Q: A tryptophan sits on one of the helices of this site, near leucines, a valine and a histidine. The target is a tail assembly chaperone from Streptomyces, or possibly one domain of it, and the binder is a 79-residue miniprotein with two helices.

Target: MATVVSTADYTQKIAEDIPARIGSVSMTARCPKDVVWNELAKRHEAGDTSGSESMLMYLSAAIFGTDNGEKIRAMLDDPDNREVTYTSLGGVIGYLVEKWGPEAQAHFEALQAGTGNRQARRLAAKKTTAKKTAAKQVPRKRAAASRR

Starting binder: MRRKELLILLYMIAWYILEEIKRPIEELRSRLARASSADTRERERLREHIRFLEENYEIMYERFIRVMKKIEEEEERER

Structure prediction before any mutation:
């Protein structure tokens, strides 16, 4: 009767599953493993959204399961479904991340600490540029000490 | 400290939503451009759908900006 060494004996505590409802579908939300957050962070740092991959759908499948991810995509693509939108799905996912809180963060690597500012500035600059395209003023891209 | 990391996660989620909602908006605008000028009902339906998605974008953009400001506040506390 040899003792079997198992990864189960060395797992860290994970955040609890949370019941959720997306549209008319009941689902169980599971906190994604660190590989999921790391992939999101890697793609965000690269700024690459031109591919056919939807990282929102990747995250949804990781949280709710592949079959439910497909149902979520169908609900998002349905123009008559006014309940399931990018905004409301974003609200649910935001709620889940806040509930999982420290447990989700424990899987999140420090390499993400500065990324938000760079990509946030790119997105904000895009919005600002669109509003100012007719203006004579040229938006100045500056270090963190200046606001535009 | 852990609050800043949570905010970065929320920021990334909002960022993905903002970038990814652009595709359906672009597709609908392309469909509107290809629709017959005589098909006024289809064109009006497309315009309504585009407006709905643009409103979604603005809501998410405001949320994105709020999270970004909170991250800046946390970085100030760390100085």
């Amino acid at each position: 009767m040899a003792t079997v060494v198992s990864t189960a004996d060395y797992t860290q505590k994970i955040a609890e599953d949370i019941p959720a409802r997306i549209g008319s579908v009941s689902m169980t939300a599971r906190c994604p493993k660190d590989v999921v957050w790391n992939e999101l962070a890697k793609r965000h740092e690269a700024g690459d959204t031109s591919g056919s991959e939807s990282m929102l759908m990747y995250l949804s499948a990781a949280i709710f399961g592949t079959d439910n991810g497909e149902k979520i995509r169908a609900m998002l693509d349905d123009p008559d479904n006014r309940e399931v939108t990018y905004t409301s799905l974003g609200g649910v996912i935001g709620y889940l991340v806040e509930k999982w809180g420290p447990e989700a963060q424990a899987h999140f690597e420090a390499l993400q600490a500065g990324t938000g500012n760079r990509q946030a500035r790119r997105l904000a600059a895009k919005k600002t540029t669109a509003k100012k395209t007719a203006a004579k003023q040229v938006p100045r891209k500056r270090a963190a000490a200046s606001r535009r | 400290m852990r609050r800043k990391e949570l905010l970065i996660l929320l920021y990334m989620i909002a960022w993905y939503i903002l970038e990814e909602i652009k595709r359906p908006i672009e597709e609908l605008r392309s469909r509107l451009a290809r629709a017959s000028s005589a098909d006024t009902r289809e064109r009006e339906r497309l315009r309504e759908h585009i407006r709905f998605l643009e409103e979604n974008y603005e809501i998410m953009y405001e949320r994105f900006i709020r999270v970004m400001k909170k991250i800046e506040e946390e970085e100030e506390r760390e100085r």

How firm is the evidence?

A: The structures and binding effects are all computed estimates that would need confirming by experiment. Each variant mutates the binder and is compared with the running best, initially the starting design.

Q: The binder's Met12 lies against the target's Leu40, Ala41, His44 and Phe108. What's methionine 12 to asparagine likely to do to binding?

A: Likely diminish it. The binder shifts, and Asn12 keeps His44 and hydrogen bonds to the target's Lys126 but loses the other contacts. A short polar side chain probably covers this greasy patch poorly.

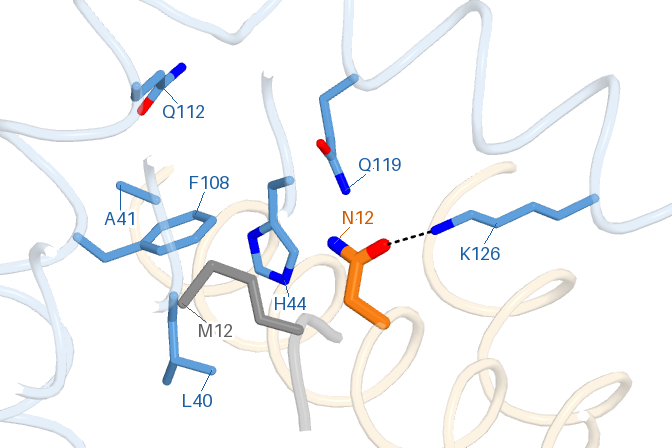
Methionine 12 to asparagine near the target's Leu40, His44 and Lys126, with the old side chain gray, the new one orange and target residues blue. Throughout, dashed lines are the polar contacts of just the one model drawn; the description keeps to bonds found in a majority of the models.

Q: Leu9 touches the target's Trp37, Val97 and Phe108. Does leucine 9 to isoleucine weaken or strengthen binding?

A: Neither; predicted binding is steady. Ile9 keeps those partners and adds Ala104, suggesting that either hydrophobic shape fits. The starting design stays the running best.

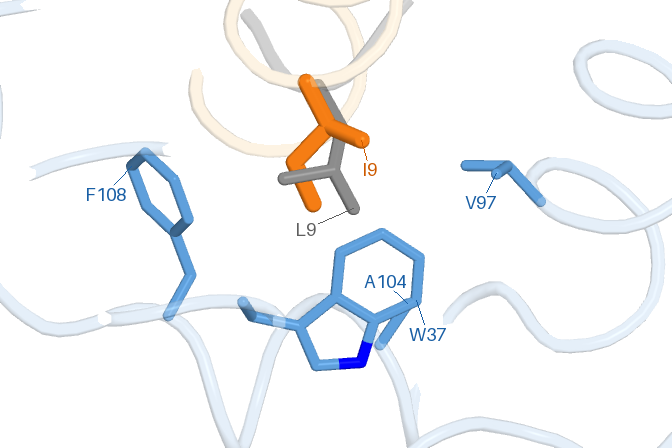
Leucine 9 to isoleucine, with the target's Trp37, Val97, Ala104 and Phe108.

Q: Say we engineered isoleucine 17 to arginine into the binder, where Ile17 meets the target's Leu56 and Tyr86. Gain, loss, or no real change?

A: A large predicted loss. No reliable binding position emerges, so the new contacts are unknown. Burying a long, charged side chain among nonpolar groups is a plausible cause.

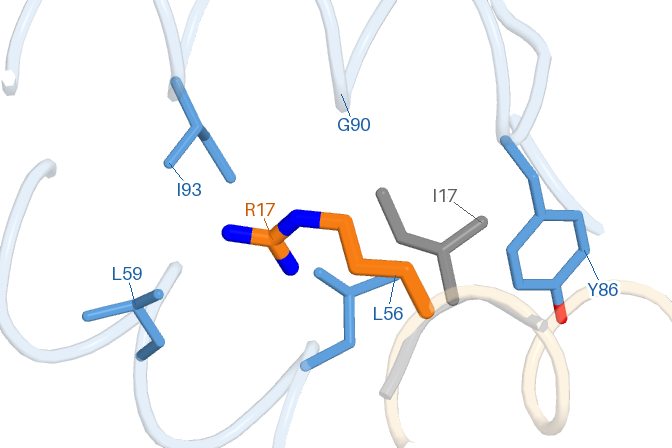
Isoleucine 17 to arginine, overlaid on the earlier pose near the target's Leu56, Tyr86 and Ile93.

Q: Glu20 hydrogen bonds to the target's Ser54 and the backbone of Met55 and Leu56. What's glutamate 20 to aspartate likely to do?

A: Likely enhance binding, and this becomes the running best. Asp20 keeps the bonds to Ser54 and Leu56, while the binder shifts and its Trp15 reaches the target's Gly47 and Ala120. The shorter acid may let the helix settle more favorably.

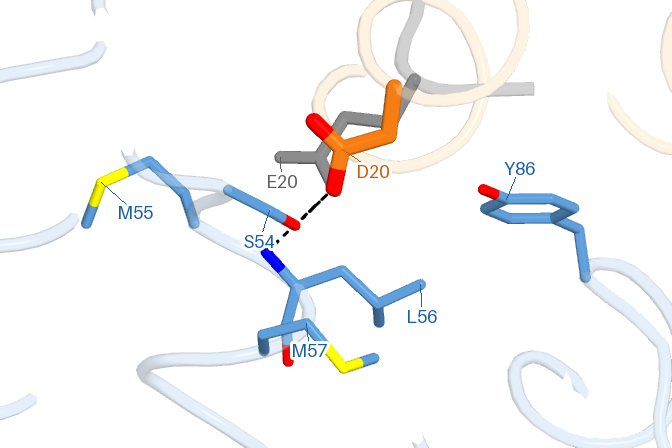
Glutamate 20 to aspartate, with the target's Ser54, Met55 and Leu56.

Q: Lys4 grazes the target's Gln112, and Ile13 contacts its Leu59 and Ile93. Does lysine 4 to serine, together with isoleucine 13 to valine, weaken or strengthen binding?

A: The pair is predicted to weaken it. In a shifted pose, Ser4 has no lasting partner and Val13 retains only Ile93. Valine may be too short to fill the space, but neither mutation is tested alone.

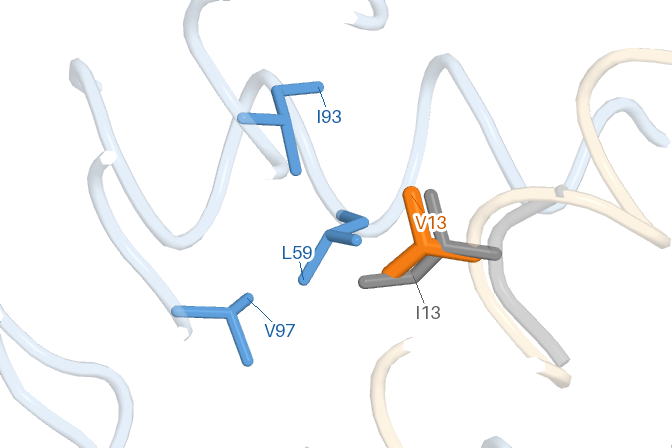
Isoleucine 13 to valine near the target's Leu59, Ile93 and Val97, with the old binder overlaid on the new pose.

Q: Say we made tyrosine 57 to phenylalanine, on the second helix, where Tyr57 just brushes the target's Leu123. Gain, loss, or no real change?

A: A predicted loss. Phe57 meets the target's Ala134, but the binder moves, separating its Leu9 from Phe108 and its Met12 from Leu40. The contacts don't explain why removing a hydroxyl causes this.

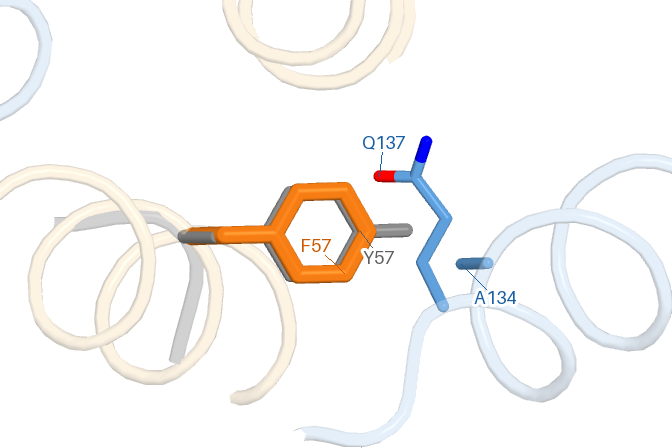
Tyrosine 57 to phenylalanine near the target's Ala134 and Gln137, with the old binder overlaid on the new pose.

Q: Tyr61 rests against the target's Leu123 and Lys127 and hydrogen bonds to their backbone. What's tyrosine 61 to isoleucine likely to do?

A: Likely nothing much to binding. Ile61 keeps only the Leu123 contact, so those hydrogen bonds seem dispensable. The Asp20 design remains the running best.

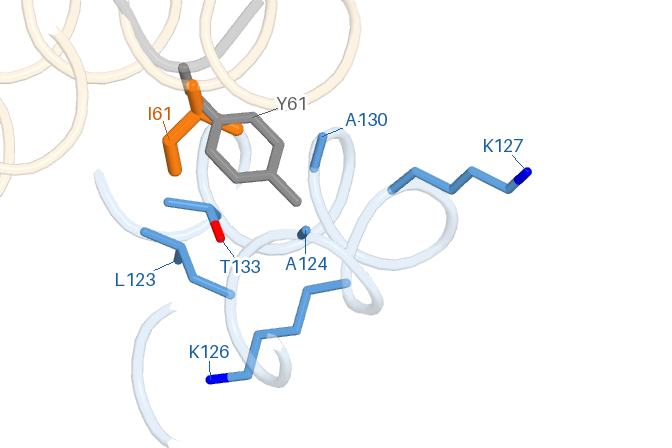
Tyrosine 61 to isoleucine, with the target's Leu123 and Lys127.

Q: Back to Leu9, beside the target's Trp37, Val97 and Phe108. Does leucine 9 to proline weaken or strengthen binding?

A: It weakens predicted binding greatly. Pro9 loses Trp37, and the binder's Leu6 and Leu10 both leave Val97. Proline lacks the backbone hydrogen a helix needs, so it probably distorts this stretch.

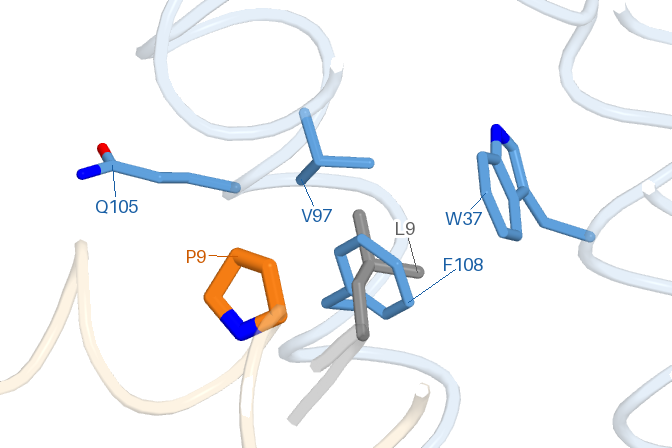
Leucine 9 to proline, with the target's Trp37, Val97 and Phe108.

Q: Asn56 hydrogen bonds to the target's Thr85 and Thr87. Say we introduced asparagine 56 to phenylalanine. Gain, loss, or no real change?

A: A large predicted loss, with no dependable model of the complex. A phenyl ring cannot replace those bonds and may be too bulky beside the threonines.

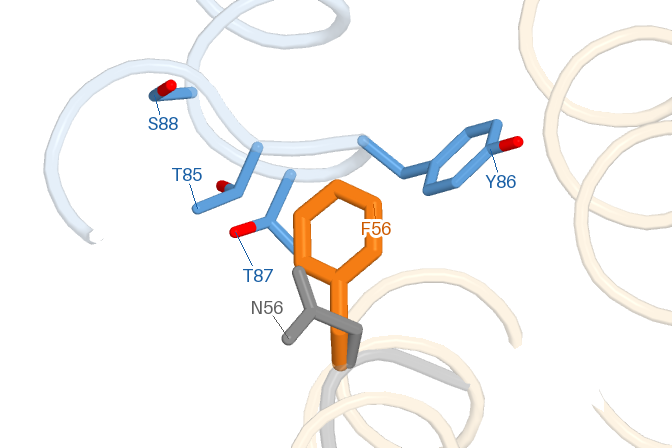
Asparagine 56 to phenylalanine, overlaid on the earlier pose near the target's Thr85 and Thr87.

Q: Glu62 forms a salt bridge with the target's Lys131. What's glutamate 62 to aspartate likely to do?

A: Likely little to binding, and it isn't kept. Asp62 has no steady partner. The lost bridge may be worth little because water competes for exposed charges.

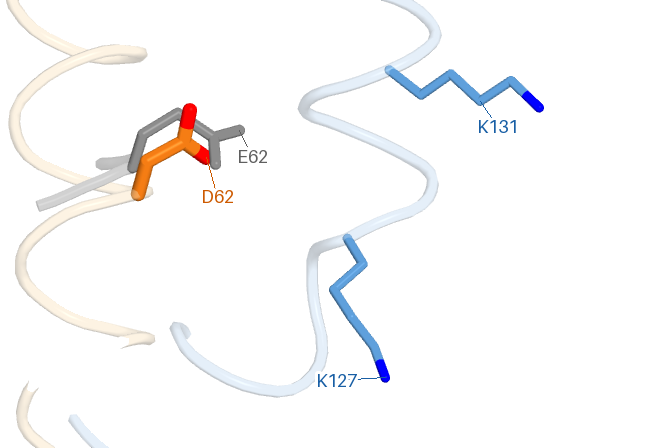
Glutamate 62 to aspartate, with the target's Lys127 and Lys131.

Q: Glu5 leans on the target's Phe108. Does glutamate 5 to phenylalanine weaken or strengthen binding?

A: Neither, by prediction, so the running best stands. Phe5 touches the target's Glu109 instead, apparently finding no hydrophobic pocket that would reward a ring.

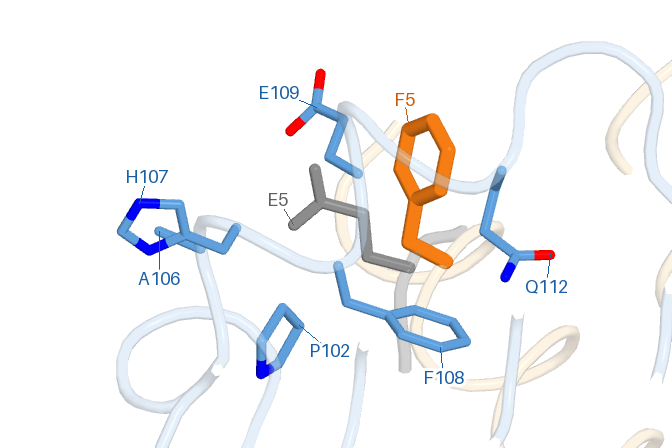
Glutamate 5 to phenylalanine, with the target's Phe108 and Glu109.

Q: Tyr11 hydrogen bonds to the target's His44 and touches Ala120, while Asp20 bonds to its Ser54 and Leu56. Say we combined tyrosine 11 to methionine with aspartate 20 to glutamine. Gain, loss, or no real change?

A: A large predicted loss. The pose shifts, Met11 merely touches His44, and Gln20 lies against Ser54 and Tyr86. Both positions lose their hydrogen bonds, which probably matters, though the blame can't be divided.

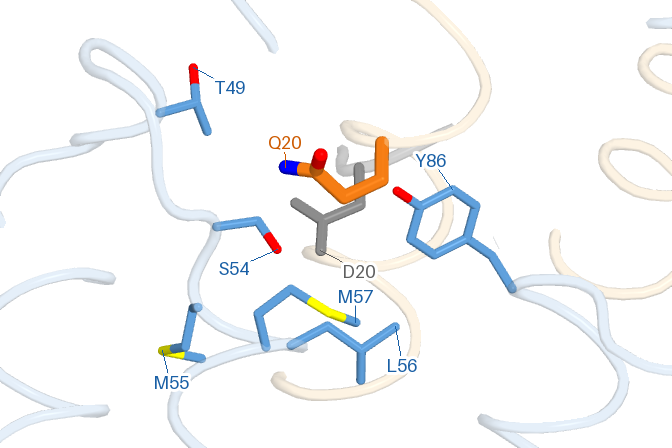
Aspartate 20 to glutamine, with the target's Ser54, Leu56 and Tyr86.

Q: Arg2 contacts the target's Pro102, and Leu9 still meets Trp37, Val97 and Phe108. What are arginine 2 to lysine and leucine 9 to arginine likely to do together?

A: Likely enhance binding, and both enter the running best. Lys2 makes no steady contact, while Arg9 lies along Trp37 and forms a salt bridge with the target's Asp34. The binder shifts, bringing its Ile13 against Trp37 and Val97. Arginine plausibly suits a spot with both a ring and an acid nearby, but its effect isn't isolated.

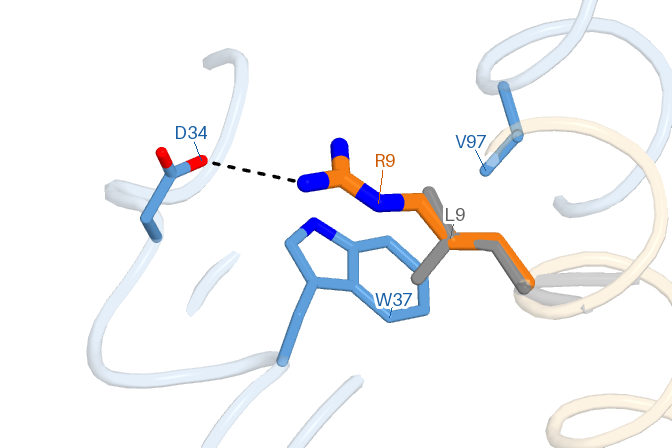
Leucine 9 to arginine near the target's Asp34, Trp37 and Val97, with the old binder overlaid on the new pose.

Q: Met68 now has no lasting contact with the target. Does methionine 68 to phenylalanine weaken or strengthen binding?

A: It weakens predicted binding greatly. Phe68 has no partner either, yet the binder moves and its Asp20 loses a salt bridge with the target's Arg73 and a hydrogen bond to Tyr86. Local contacts don't account for this distant effect.

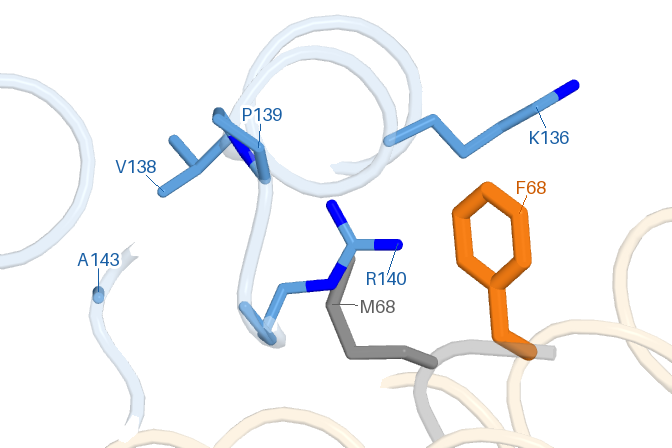
Methionine 68 to phenylalanine, with the target's Lys136, Val138 and Pro139.

Q: Pro24 only skims the target's Tyr86. Say we engineered in proline 24 to threonine. Gain, loss, or no real change?

A: A predicted gain, giving a new running best. The pose shifts, but Thr24 is just as loosely in touch with Tyr86, so contacts offer no explanation. Removing a proline may relieve strain in the first helix.

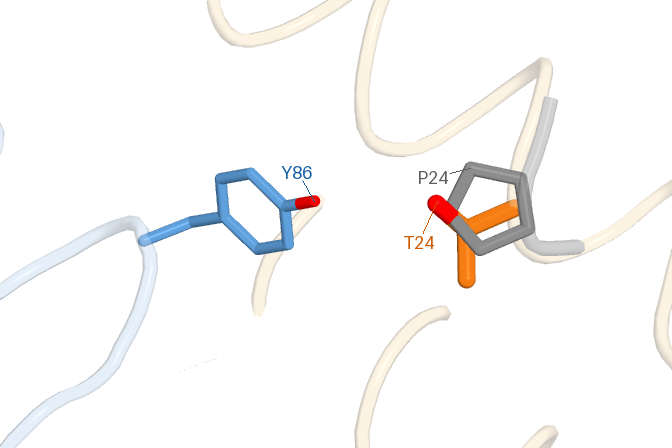
Proline 24 to threonine near the target's Tyr86, with the old binder overlaid on the new pose.

Q: Trp15 sits against the target's His44. What's tryptophan 15 to tyrosine likely to do?

A: Likely nothing to binding, and Trp15 stays. Tyr15 keeps the His44 contact despite a shift in pose, suggesting that a smaller aromatic ring suffices.

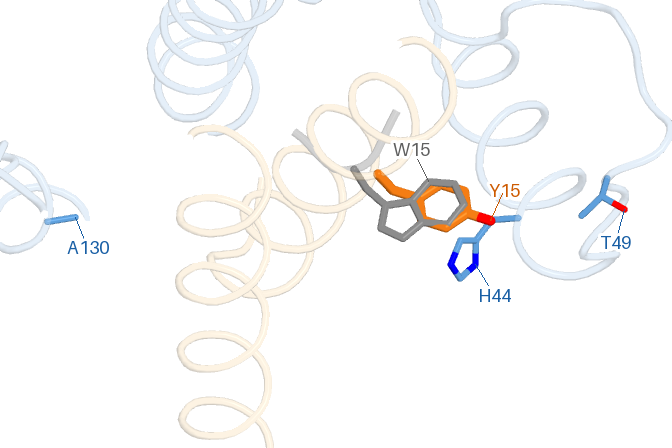
Tryptophan 15 to tyrosine, with the target's His44, Thr49 and Ala130.

Q: Lys22 is in faint contact with the target's Gln137. Does lysine 22 to leucine weaken or strengthen binding?

A: Neither; the prediction is about level, and Lys22 stays. The binder shifts and Leu22 meets the target's Pro139, a contact probably too peripheral to matter.

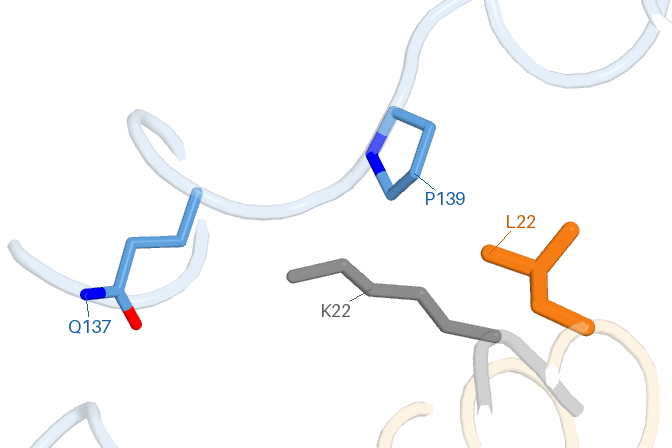
Lysine 22 to leucine, with the target's Gln137 and Pro139.

Q: Glu75 forms a salt bridge with the target's Lys127. Say we made glutamate 75 to alanine. Gain, loss, or no real change?

A: No real change is predicted, so it isn't kept. Ala75 has no steady contact. As at position 62, an outlying bridge to a lysine seems expendable.

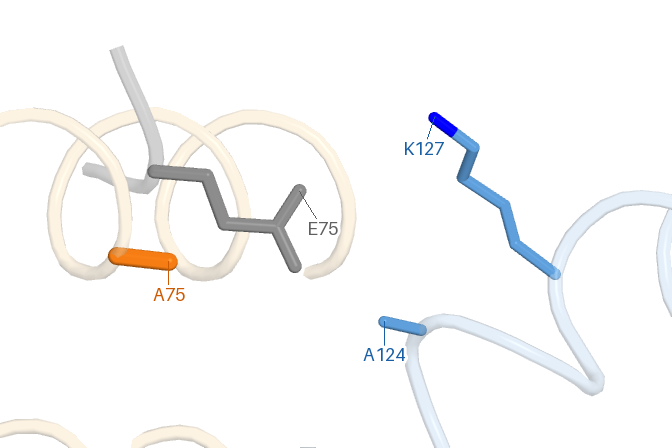
Glutamate 75 to alanine, with the target's Ala124 and Lys127.

Q: Which design comes out best overall?

A: The one carrying arginine 2 to lysine, leucine 9 to arginine, glutamate 20 to aspartate and proline 24 to threonine. It is predicted to bind far better than the start, with a confidently modelled interface.

Final binder: MKRKELLIRLYMIAWYILEDIKRTIEELRSRLARASSADTRERERLREHIRFLEENYEIMYERFIRVMKKIEEEEERER

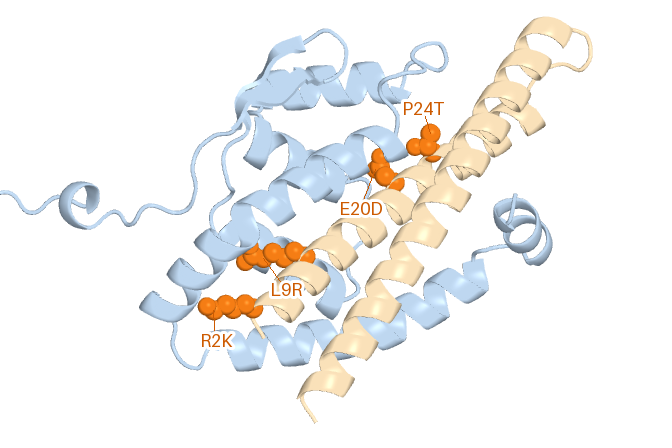
The final complex, with the target pale blue, the binder pale orange and side chains that differ from the start as orange spheres.

Q: What does this target want from a binder?

A: The predictions favor an unbroken first helix with hydrophobic side chains in its middle: Met12 against the target's Leu40 and Ala41, Ile13 against Trp37, Ile93 and Val97, and Ile17 against Leu56 and Tyr86. Either tryptophan or tyrosine serves at 15, beside the target's His44.

Around that core, they favor well-placed polar groups. The binder's Asp20 reaches the target's Ser54, Arg73 and Tyr86, and its Asn56 bonds to Thr87. Arg9 by the target's Asp34 and Tyr11 by His44 also look useful, though that evidence comes from paired mutations. Binder positions 5, 22, 61, 62 and 75 tolerate the changes tried.

The predictions argue against proline at 9 or 24, asparagine at 12, arginine at 17, and phenylalanine at 56, 57 or 68, even though the last two positions have little direct contact with the target.